Student: The target is a DUF2087 domain-containing protein from Pseudonocardiaceae: MLPEYDKVVRTFIQDGHLVRFPARRGRRRLLLELIASSFEPGRRFPEREVNVVLRAWCAGGQADYVTLRRYLVDEGLLSREHGEYWRTGGWVPVTP

The starting antibody Fv is: VH: EVQLVQSGAEVKKPGSSVKVSCKASGGFSVFSVISWVRQAPGQGLEWMGGITPVLRKANYAQKFQGRVTITADESTSTAYMELSSLRSEDTAVYYCARLDRRYGYTLDSWGQGTLVTVSS VL: NFMLTQPHSVSESPGKTVTISCTRSSGNIESSNVYWYQQRPGSAPTTVIYRNDQRASGVPDRFSGSIDSSSNSASLTISGLKTEDEADYYCQSIEISTPSLVFGGGTKLTVL

Backbone model:
């Protein structure tokens, strides 16, 4: 595991929950990638289901799950159309 | 290549606990989840729970909630599963298996299995 | 949580086609991906199909996976059946809200 991931997670994740957003875009991107991995590739999620997942990430902290959802879309980690979301295929994962 | 190597077979008495280890030779990636799956003789696969090491966060199957504890030590790249209050029906082969959340939820690396026998 | 139900056993002759079903008890089969594993006696399982219909590396193209929304099920199909295909087969999916993995009960394939 990369040491920079460990530092960012320890700073911004407490008891498995995102407590606030990193101000620096690079650190924020690392957390957004980790959070986006909650969503299975090749599947479409209705917004209600996306919100359930993101609320669980934000529970007990200062982070707003609506802001988290917006970041995931803005960073191209989730794609959205007509109220449905999916993992953006920005690069195709290498299969085992 | 990543290999998962588990601790050896154990014989336990009812009411005791067992702790099985699982070392990942290539270490844990940020996206790794280590799952524990057991298989009683002649039976199917049963998911017990898993851990996301980077988050130090474990999730458990409801059947095992309260009896199983799954932990990870990132410095040694080793995951552990501890099952308490053992009964004869806990006799099984216990597997650790790894998935990488970037690729979905396939368990694409499996340990060799650890036979745990619970007998008087 | 939901359950995945598989037939206990199936058998077929070499060269024929067999289909192993995996039916989801509640919620839609499309709500999560289905993965398929092959397990030979004395060995750990290995992945043959991931994400519904994608073959794992080294798996022959006579193995295929599919989803049928109308029956709320997934299927593993093996055409051109060979004696080496004799094994136990498991489907697996995920309950995303927990999250937790769910395995089917397993199917013993016999090649006569």
């Amino acid at each position: 595991m990369l040491p920079e991931y460990d530092k960012v997670v320890r700073t911004f994740i407490q008891d498995g929950h995102l407590v606030r957003f990193p101000a620096r875009r690079g650190r924020r991107r690392l957390l957004l990638e980790l959070i986006a991995s909650s969503f299975e590739p090749g599947r479409r999620f209705p917004e209600r289901e996306v919100n359930v997942v993101l609320r669980a990430w934000c529970a007990g902290g200062q982070a707003d799950y609506v802001t988290l959802r917006r970041y995931l879309v803005d960073e191209g980690l989730l794609s959205r159309e007509h109220g449905e979301y999916w993992r953006t295929g920005g690069w195709v994962p290498v299969t085992p | 290549e990543v290999q998962l190597v588990q601790s050896g077979a154990e014989v336990k008495k009812p009411g005791s606990s067992v702790k099985v280890s699982c070392k990942a030779s290539g270490g844990f990636s940020v996206f790794s989840v280590i799952s524990w799956v057991r298989q009683a003789p002649g039976q199917g696969l049963e998911w017990m729970g898993g851990i996301t090491p980077v988050l130090r966060k474990a999730n458990y199957a409801q059947k095992f909630q309260g009896r199983v504890t799954i932990t990870a030590d990132e410095s040694t790249s080793t995951a552990y599963m501890e099952l308490s209050s053992l009964r004869s029906e806990d006799t099984a082969v216990y597997y650790c298996a790894r998935l990488d959340r970037r690729y979905g939820y396939t368990l694409d690396s499996w340990g060799q299995g650890t036979l745990v026998t619970v007998s008087s | 949580n939901f359950m995945l139900t598989q037939p206990h056993s199936v058998s077929e002759s070499p060269g024929k086609t067999v289909t192993i079903s995996c039916t989801r008890s509640s919620g839609n089969i499309e709500s999560s991906n289905v993965y398929w594993y092959q397990q030979r006696p004395g060995s750990a399982p290995t992945t043959v199909i991931y994400r519904n219909d994608q073959r794992a590396s080294g798996v022959p193209d006579r193995f295929s996976g599919s989803i049928d929304s109308s029956s709320n099920s997934a299927s593993l199909t093996i055409s051109g059946l060979k004696t080496e295909d004799e094994a136990d087969y498991y489907c697996q999916s995920i309950e995303i809200s927990t999250p937790s993995l769910v395995f089917g009960g397993g199917t013993k394939l016999t090649v006569l």

Tutor: Every structure here, and every gain, loss or tie, is computed rather than measured.

Student: Numbering each chain sequentially, with target residues unprefixed, do H:V54->I and H:Y105->N weaken the interaction?

Tutor: No, it is predicted to be essentially unaffected. The larger isoleucine keeps M1 and L34 and also reaches Y5 and V9, while asparagine stays against E40 and adds a hydrogen bond. The starting design remains the parent.

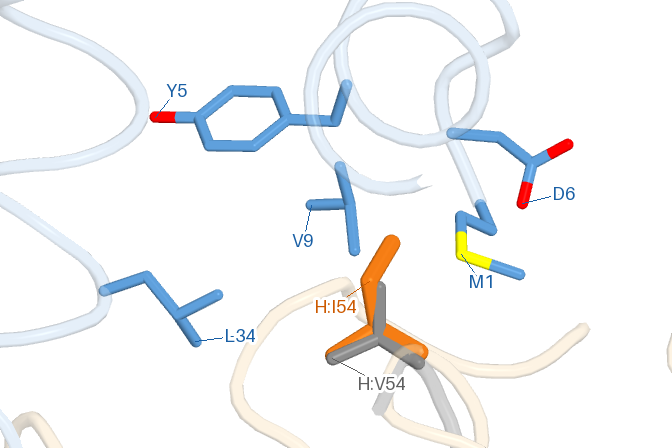
H:V54->I, old side chain gray and new orange, with target M1, Y5, V9 and L34 in blue. Dashes in these pictures mark polar contacts in a single prediction; the discussion ignores those that don't recur across predictions.

Student: Would H:R102->M outcompete the parent?

Tutor: Yes, it is expected to. Arginine only grazes P41, R87 and P93. With methionine, the backbones of H:M102 and H:R101 both hydrogen-bond to R87, and H:Y105 bonds to the S38 backbone. Removing a positive charge may let the loop approach R87. This mutant becomes the parent.

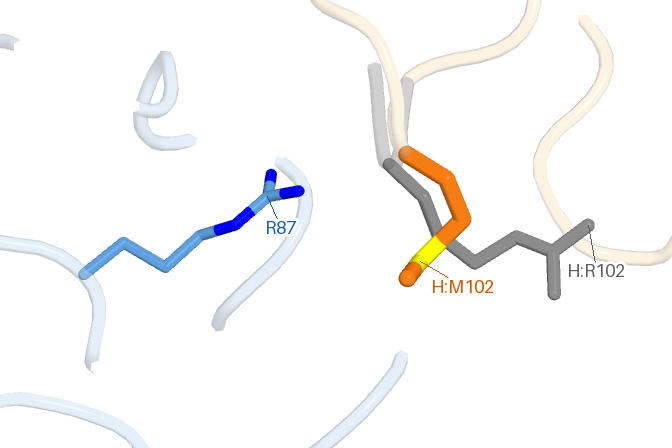
H:R102->M with target R87.

Student: How do H:L55->V and H:R101->N alter the interaction?

Tutor: The predicted interaction is greatly diminished. In the parent, H:L55 nestles against I13, L34 and W57, and H:R101 hydrogen-bonds to S37 and R87. Shorter side chains may not reach, but the mutant cannot be placed reliably.

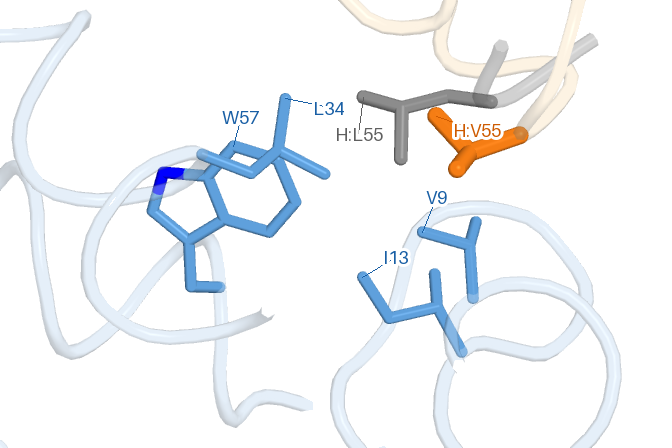
H:L55->V with target V9, I13, L34 and W57.

Student: If built, would H:F28->Y with H:R56->K beat the parent?

Tutor: Probably not; they are modelled as even. Tyrosine loses a backbone hydrogen bond with M1, and lysine gives up the D6 salt bridge. New links, from H:E74 to R10 and H:L55 to G16, may compensate. The parent stays.

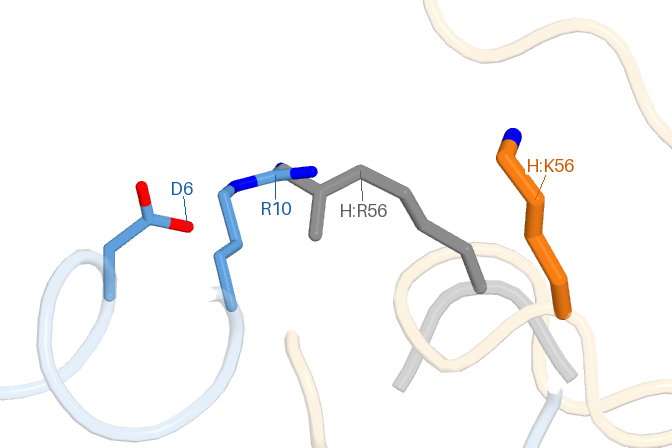
H:R56->K with target D6 and R10.

Student: Does combining L:E30->Q, L:S32->D and L:I96->V lose or gain affinity?

Tutor: It loses predicted affinity. Glutamine drops the backbone bond to R43, aspartate only brushes R43, and valine leaves F45 and V53. That hydrophobic patch may need isoleucine's length, though no mutation is isolated.

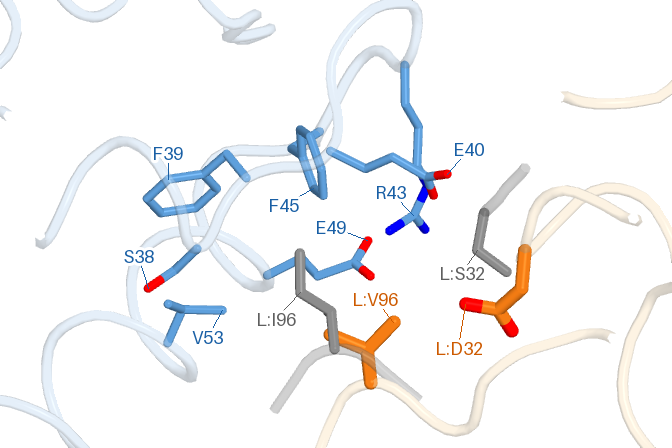
L:I96->V and L:S32->D with target E40, R43, F45 and V53.

Student: Do H:S29->W and L:S32->G bring stronger binding?

Tutor: No, modelled binding weakens. Tryptophan rests on the target's L2 where serine skimmed M1, and glycine keeps only a faint touch on R43. Meanwhile H:V54 leaves M1 and L34, and H:R56 loses D6, so the bulky ring may displace the neighbouring loop.

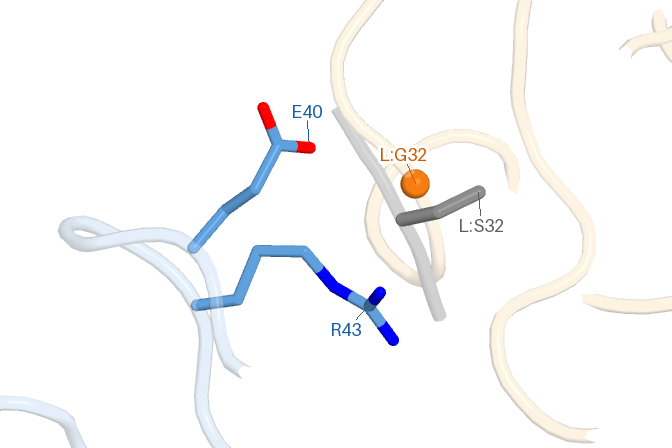
L:S32->G with target E40 and R43.

Student: Do H:R56->W and H:K57->N weaken the interaction?

Tutor: Yes, sharply, in the prediction. Tryptophan forfeits the D6 salt bridge and hardly meets D15 and G16, while asparagine preserves lysine's G16 contact. The mutant with H:R56->K loses that bridge too without falling behind, so bulk or the removal of two positive charges may matter more.

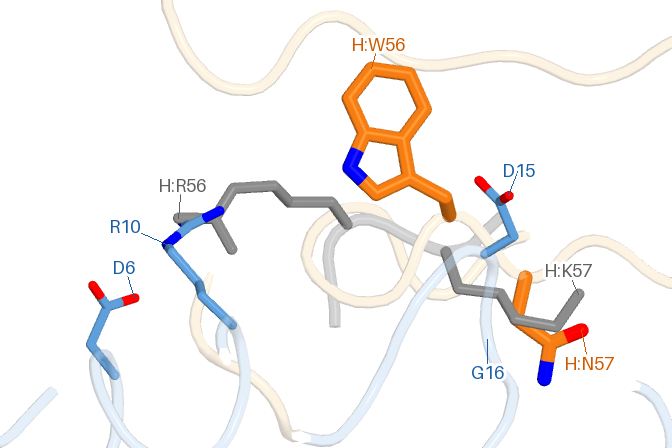
H:R56->W and H:K57->N with target D6, R10, D15 and G16.

Student: Would H:R101->M outcompete the parent?

Tutor: No, it is expected to lose badly, with no dependable binding arrangement. This lone mutation isolates the arginine, which lies against S37 and hydrogen-bonds to it. Methionine is also long, so the missing charged, hydrogen-bonding tip is the likely cause.

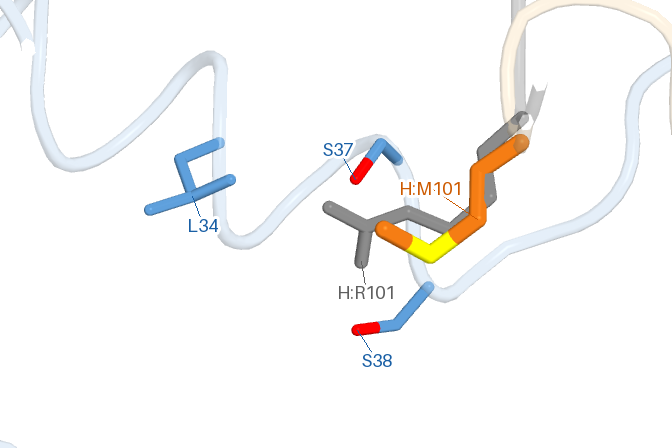
H:R101->M with target L34, S37 and S38.

Student: How does H:Y103->V alter the interaction?

Tutor: It leaves predicted binding about the same. Tyrosine leans on V94 and P96 at the target's tail, whereas valine finds no lasting partner. The H:R56 salt bridge and the bond from H:R101 to R87 also go, perhaps offset by new contacts with M1, S37 and V92. The parent stays.

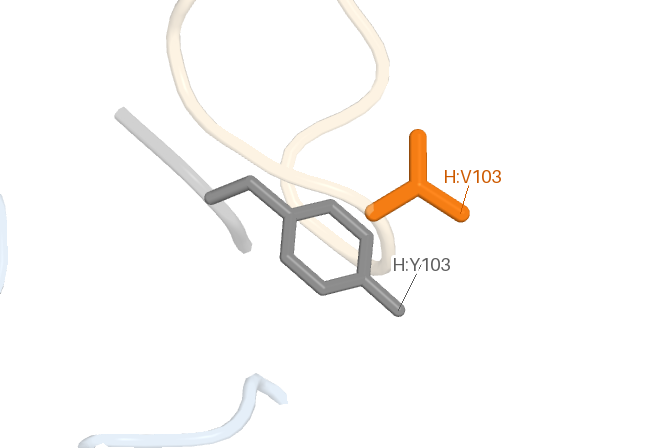
H:Y103->V, with the old binder laid onto the new pose.

Student: If built, would H:V54->F with H:R101->S beat the parent?

Tutor: Probably not; it is predicted to fall far short. Phenylalanine trades M1 and L34 for V9, serine scarcely reaches S37, and the binder shifts. Losing the arginine could suffice, so phenylalanine's share is unclear.

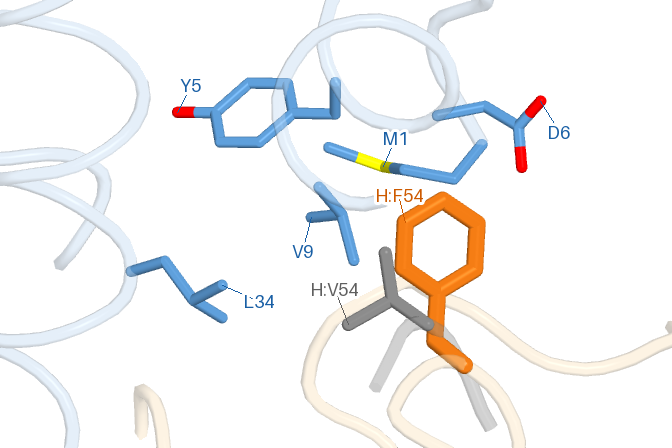
H:V54->F with target M1, Y5, V9 and L34.

Student: Does L:N28->D with L:N33->F lose or gain affinity?

Tutor: It gains predicted affinity. Phenylalanine surrenders asparagine's side-chain hydrogen bonds to E40 and P41, but keeps the backbone bond to E40 and spreads across E40, G42 and R43. A broad ring may suit this loop. Position L:28 has no stable contact either way, though its new charge could contribute. Both mutations carry forward.

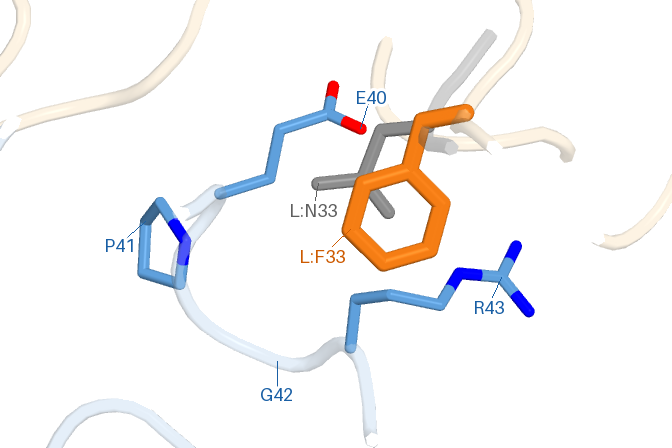
L:N33->F with target E40, P41, G42 and R43.

Student: Do H:F31->H, L:S32->K and L:I94->Y bring stronger binding?

Tutor: No, computed binding weakens. Histidine hydrogen-bonds to S37 but loses phenylalanine's packing against E33 and L34, and lysine puts a positive charge beside R43. These costs may outweigh tyrosine's new hydrogen bond to E40.

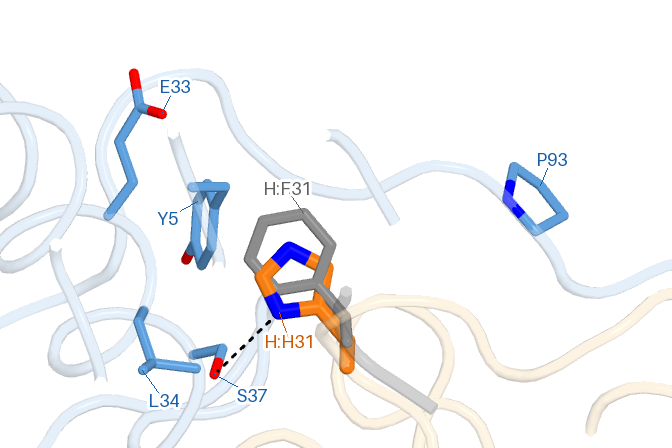
H:F31->H with target E33, L34, S37 and P93.

Student: Do H:F28->W, H:T106->N and L:E30->R weaken the interaction?

Tutor: No, the predicted interaction tightens. L:R30 hydrogen-bonds through its backbone to R43, which glutamate only grazes in this parent. Neither new heavy-chain residue holds a contact, so the gain is only partly explained. All three carry forward.

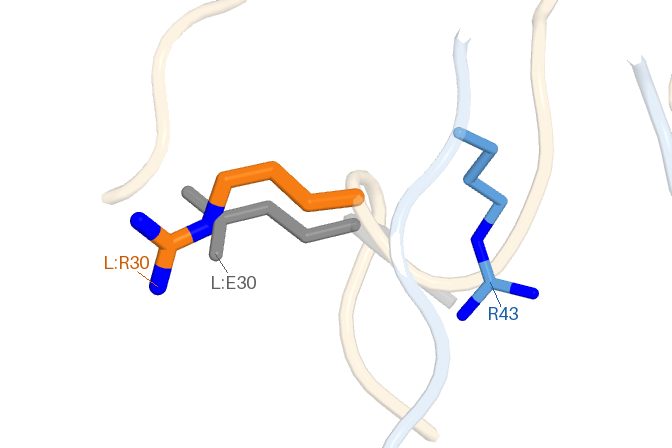
L:E30->R with target R43.

Student: Would L:T98->G outcompete the parent?

Tutor: No, it is expected to lose. Neither residue engages the target steadily, yet the backbone bonds from L:R30 to R43 and L:F33 to E40 disappear. Glycine may loosen a loop that supports them.

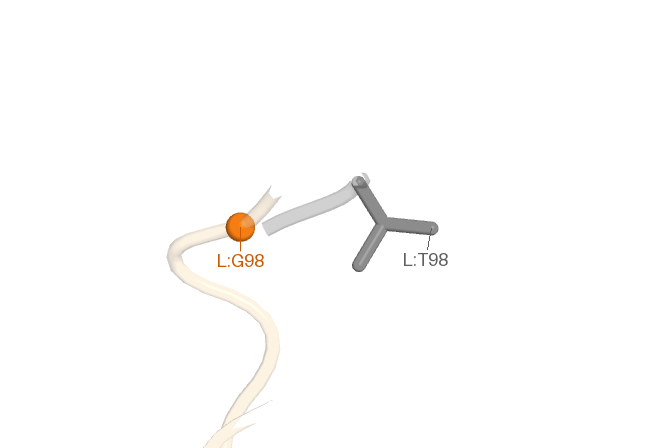
L:T98->G, with the old binder laid onto the new pose.

Student: How do H:V54->I and H:M102->L alter the interaction?

Tutor: Its modelled strength is about the same. Isoleucine keeps L34 and exchanges M1 for Y5 and D6. Leucine loses P93 but retains W91 and the backbone bond to R87, suggesting that another hydrophobic side chain can serve. The parent stays.

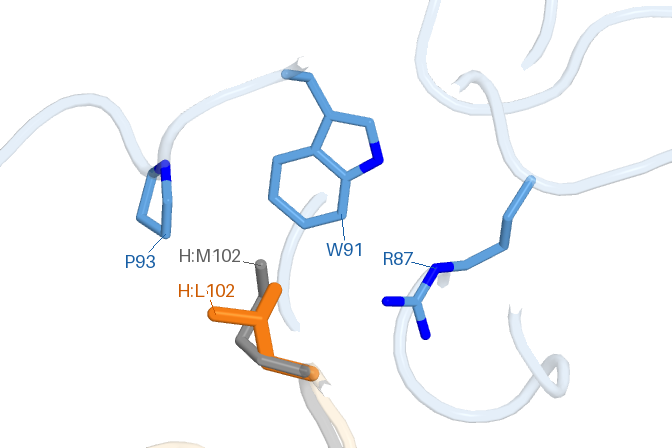
H:M102->L with target R87, W91 and P93.

Student: If built, would a mutant with L:S32->Y, L:R51->V and L:I96->T beat the parent?

Tutor: Probably not; it is predicted to fall far short. Tyrosine settles against R43, but valine swaps a hydrogen bond to the P41 backbone for contact with W91, and the smaller, polar threonine abandons F45 and V53. H:M102 also loses W91 and P93. The cost may be shared.

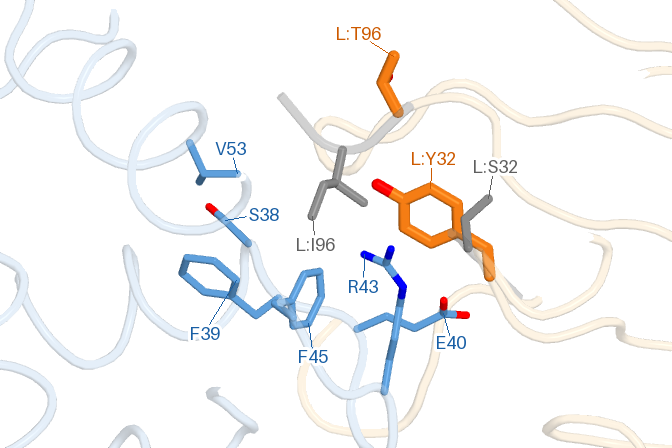
L:I96->T and L:S32->Y with target E40, R43, F45 and V53.

Student: Does H:R101->Q with H:G104->V lose or gain affinity?

Tutor: It loses heavily in predicted affinity, and its placement is too uncertain to assign contacts. Neutral glutamine may not replace arginine at S37, and valine may crowd the spot where glycine skims P41.

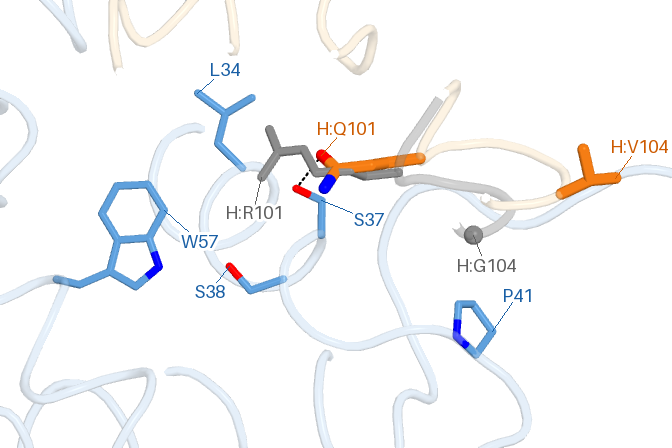
H:R101->Q and H:G104->V with target L34, S37, S38, P41 and W57.

Student: Which design comes out best?

Tutor: The one carrying H:F28->W, H:R102->M, H:T106->N, L:N28->D, L:E30->R and L:N33->F. It is predicted to bind far better than the start, with a confidently modelled interface: VH: EVQLVQSGAEVKKPGSSVKVSCKASGGWSVFSVISWVRQAPGQGLEWMGGITPVLRKANYAQKFQGRVTITADESTSTAYMELSSLRSEDTAVYYCARLDRMYGYNLDSWGQGTLVTVSS VL: NFMLTQPHSVSESPGKTVTISCTRSSGDIRSSFVYWYQQRPGSAPTTVIYRNDQRASGVPDRFSGSIDSSSNSASLTISGLKTEDEADYYCQSIEISTPSLVFGGGTKLTVL

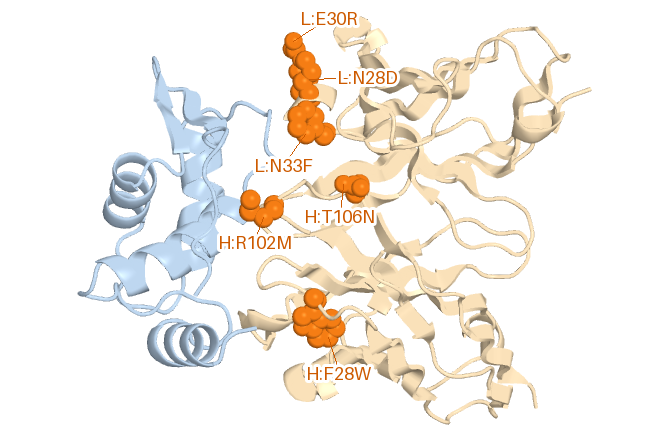
The final complex, target pale blue and binder pale orange, with side chains that differ from the start as orange spheres.

Student: What does this target want from a binder?

Tutor: Above all, the predictions favor arginine at H:101 against S37; every mutant replacing it fares far worse. Beside it, they favor methionine or leucine at H:102, near R87 and W91.

With less certainty, because the mutations come in groups, they favor hydrophobic cover: H:L55 on I13 and W57, H:F31 on E33 and L34, L:I96 on F45 and V53, and L:F33 along the loop from E40 to R43. That loop also takes hydrogen bonds from L:R51 and the L:R30 backbone. H:54 accepts valine or isoleucine, and H:103 tyrosine or valine.

The predictions argue against glycine at L:98 and, more tentatively, against shortening H:L55 or L:I96, placing lysine at L:32 beside R43, or replacing H:R56 and H:K57 with tryptophan and asparagine.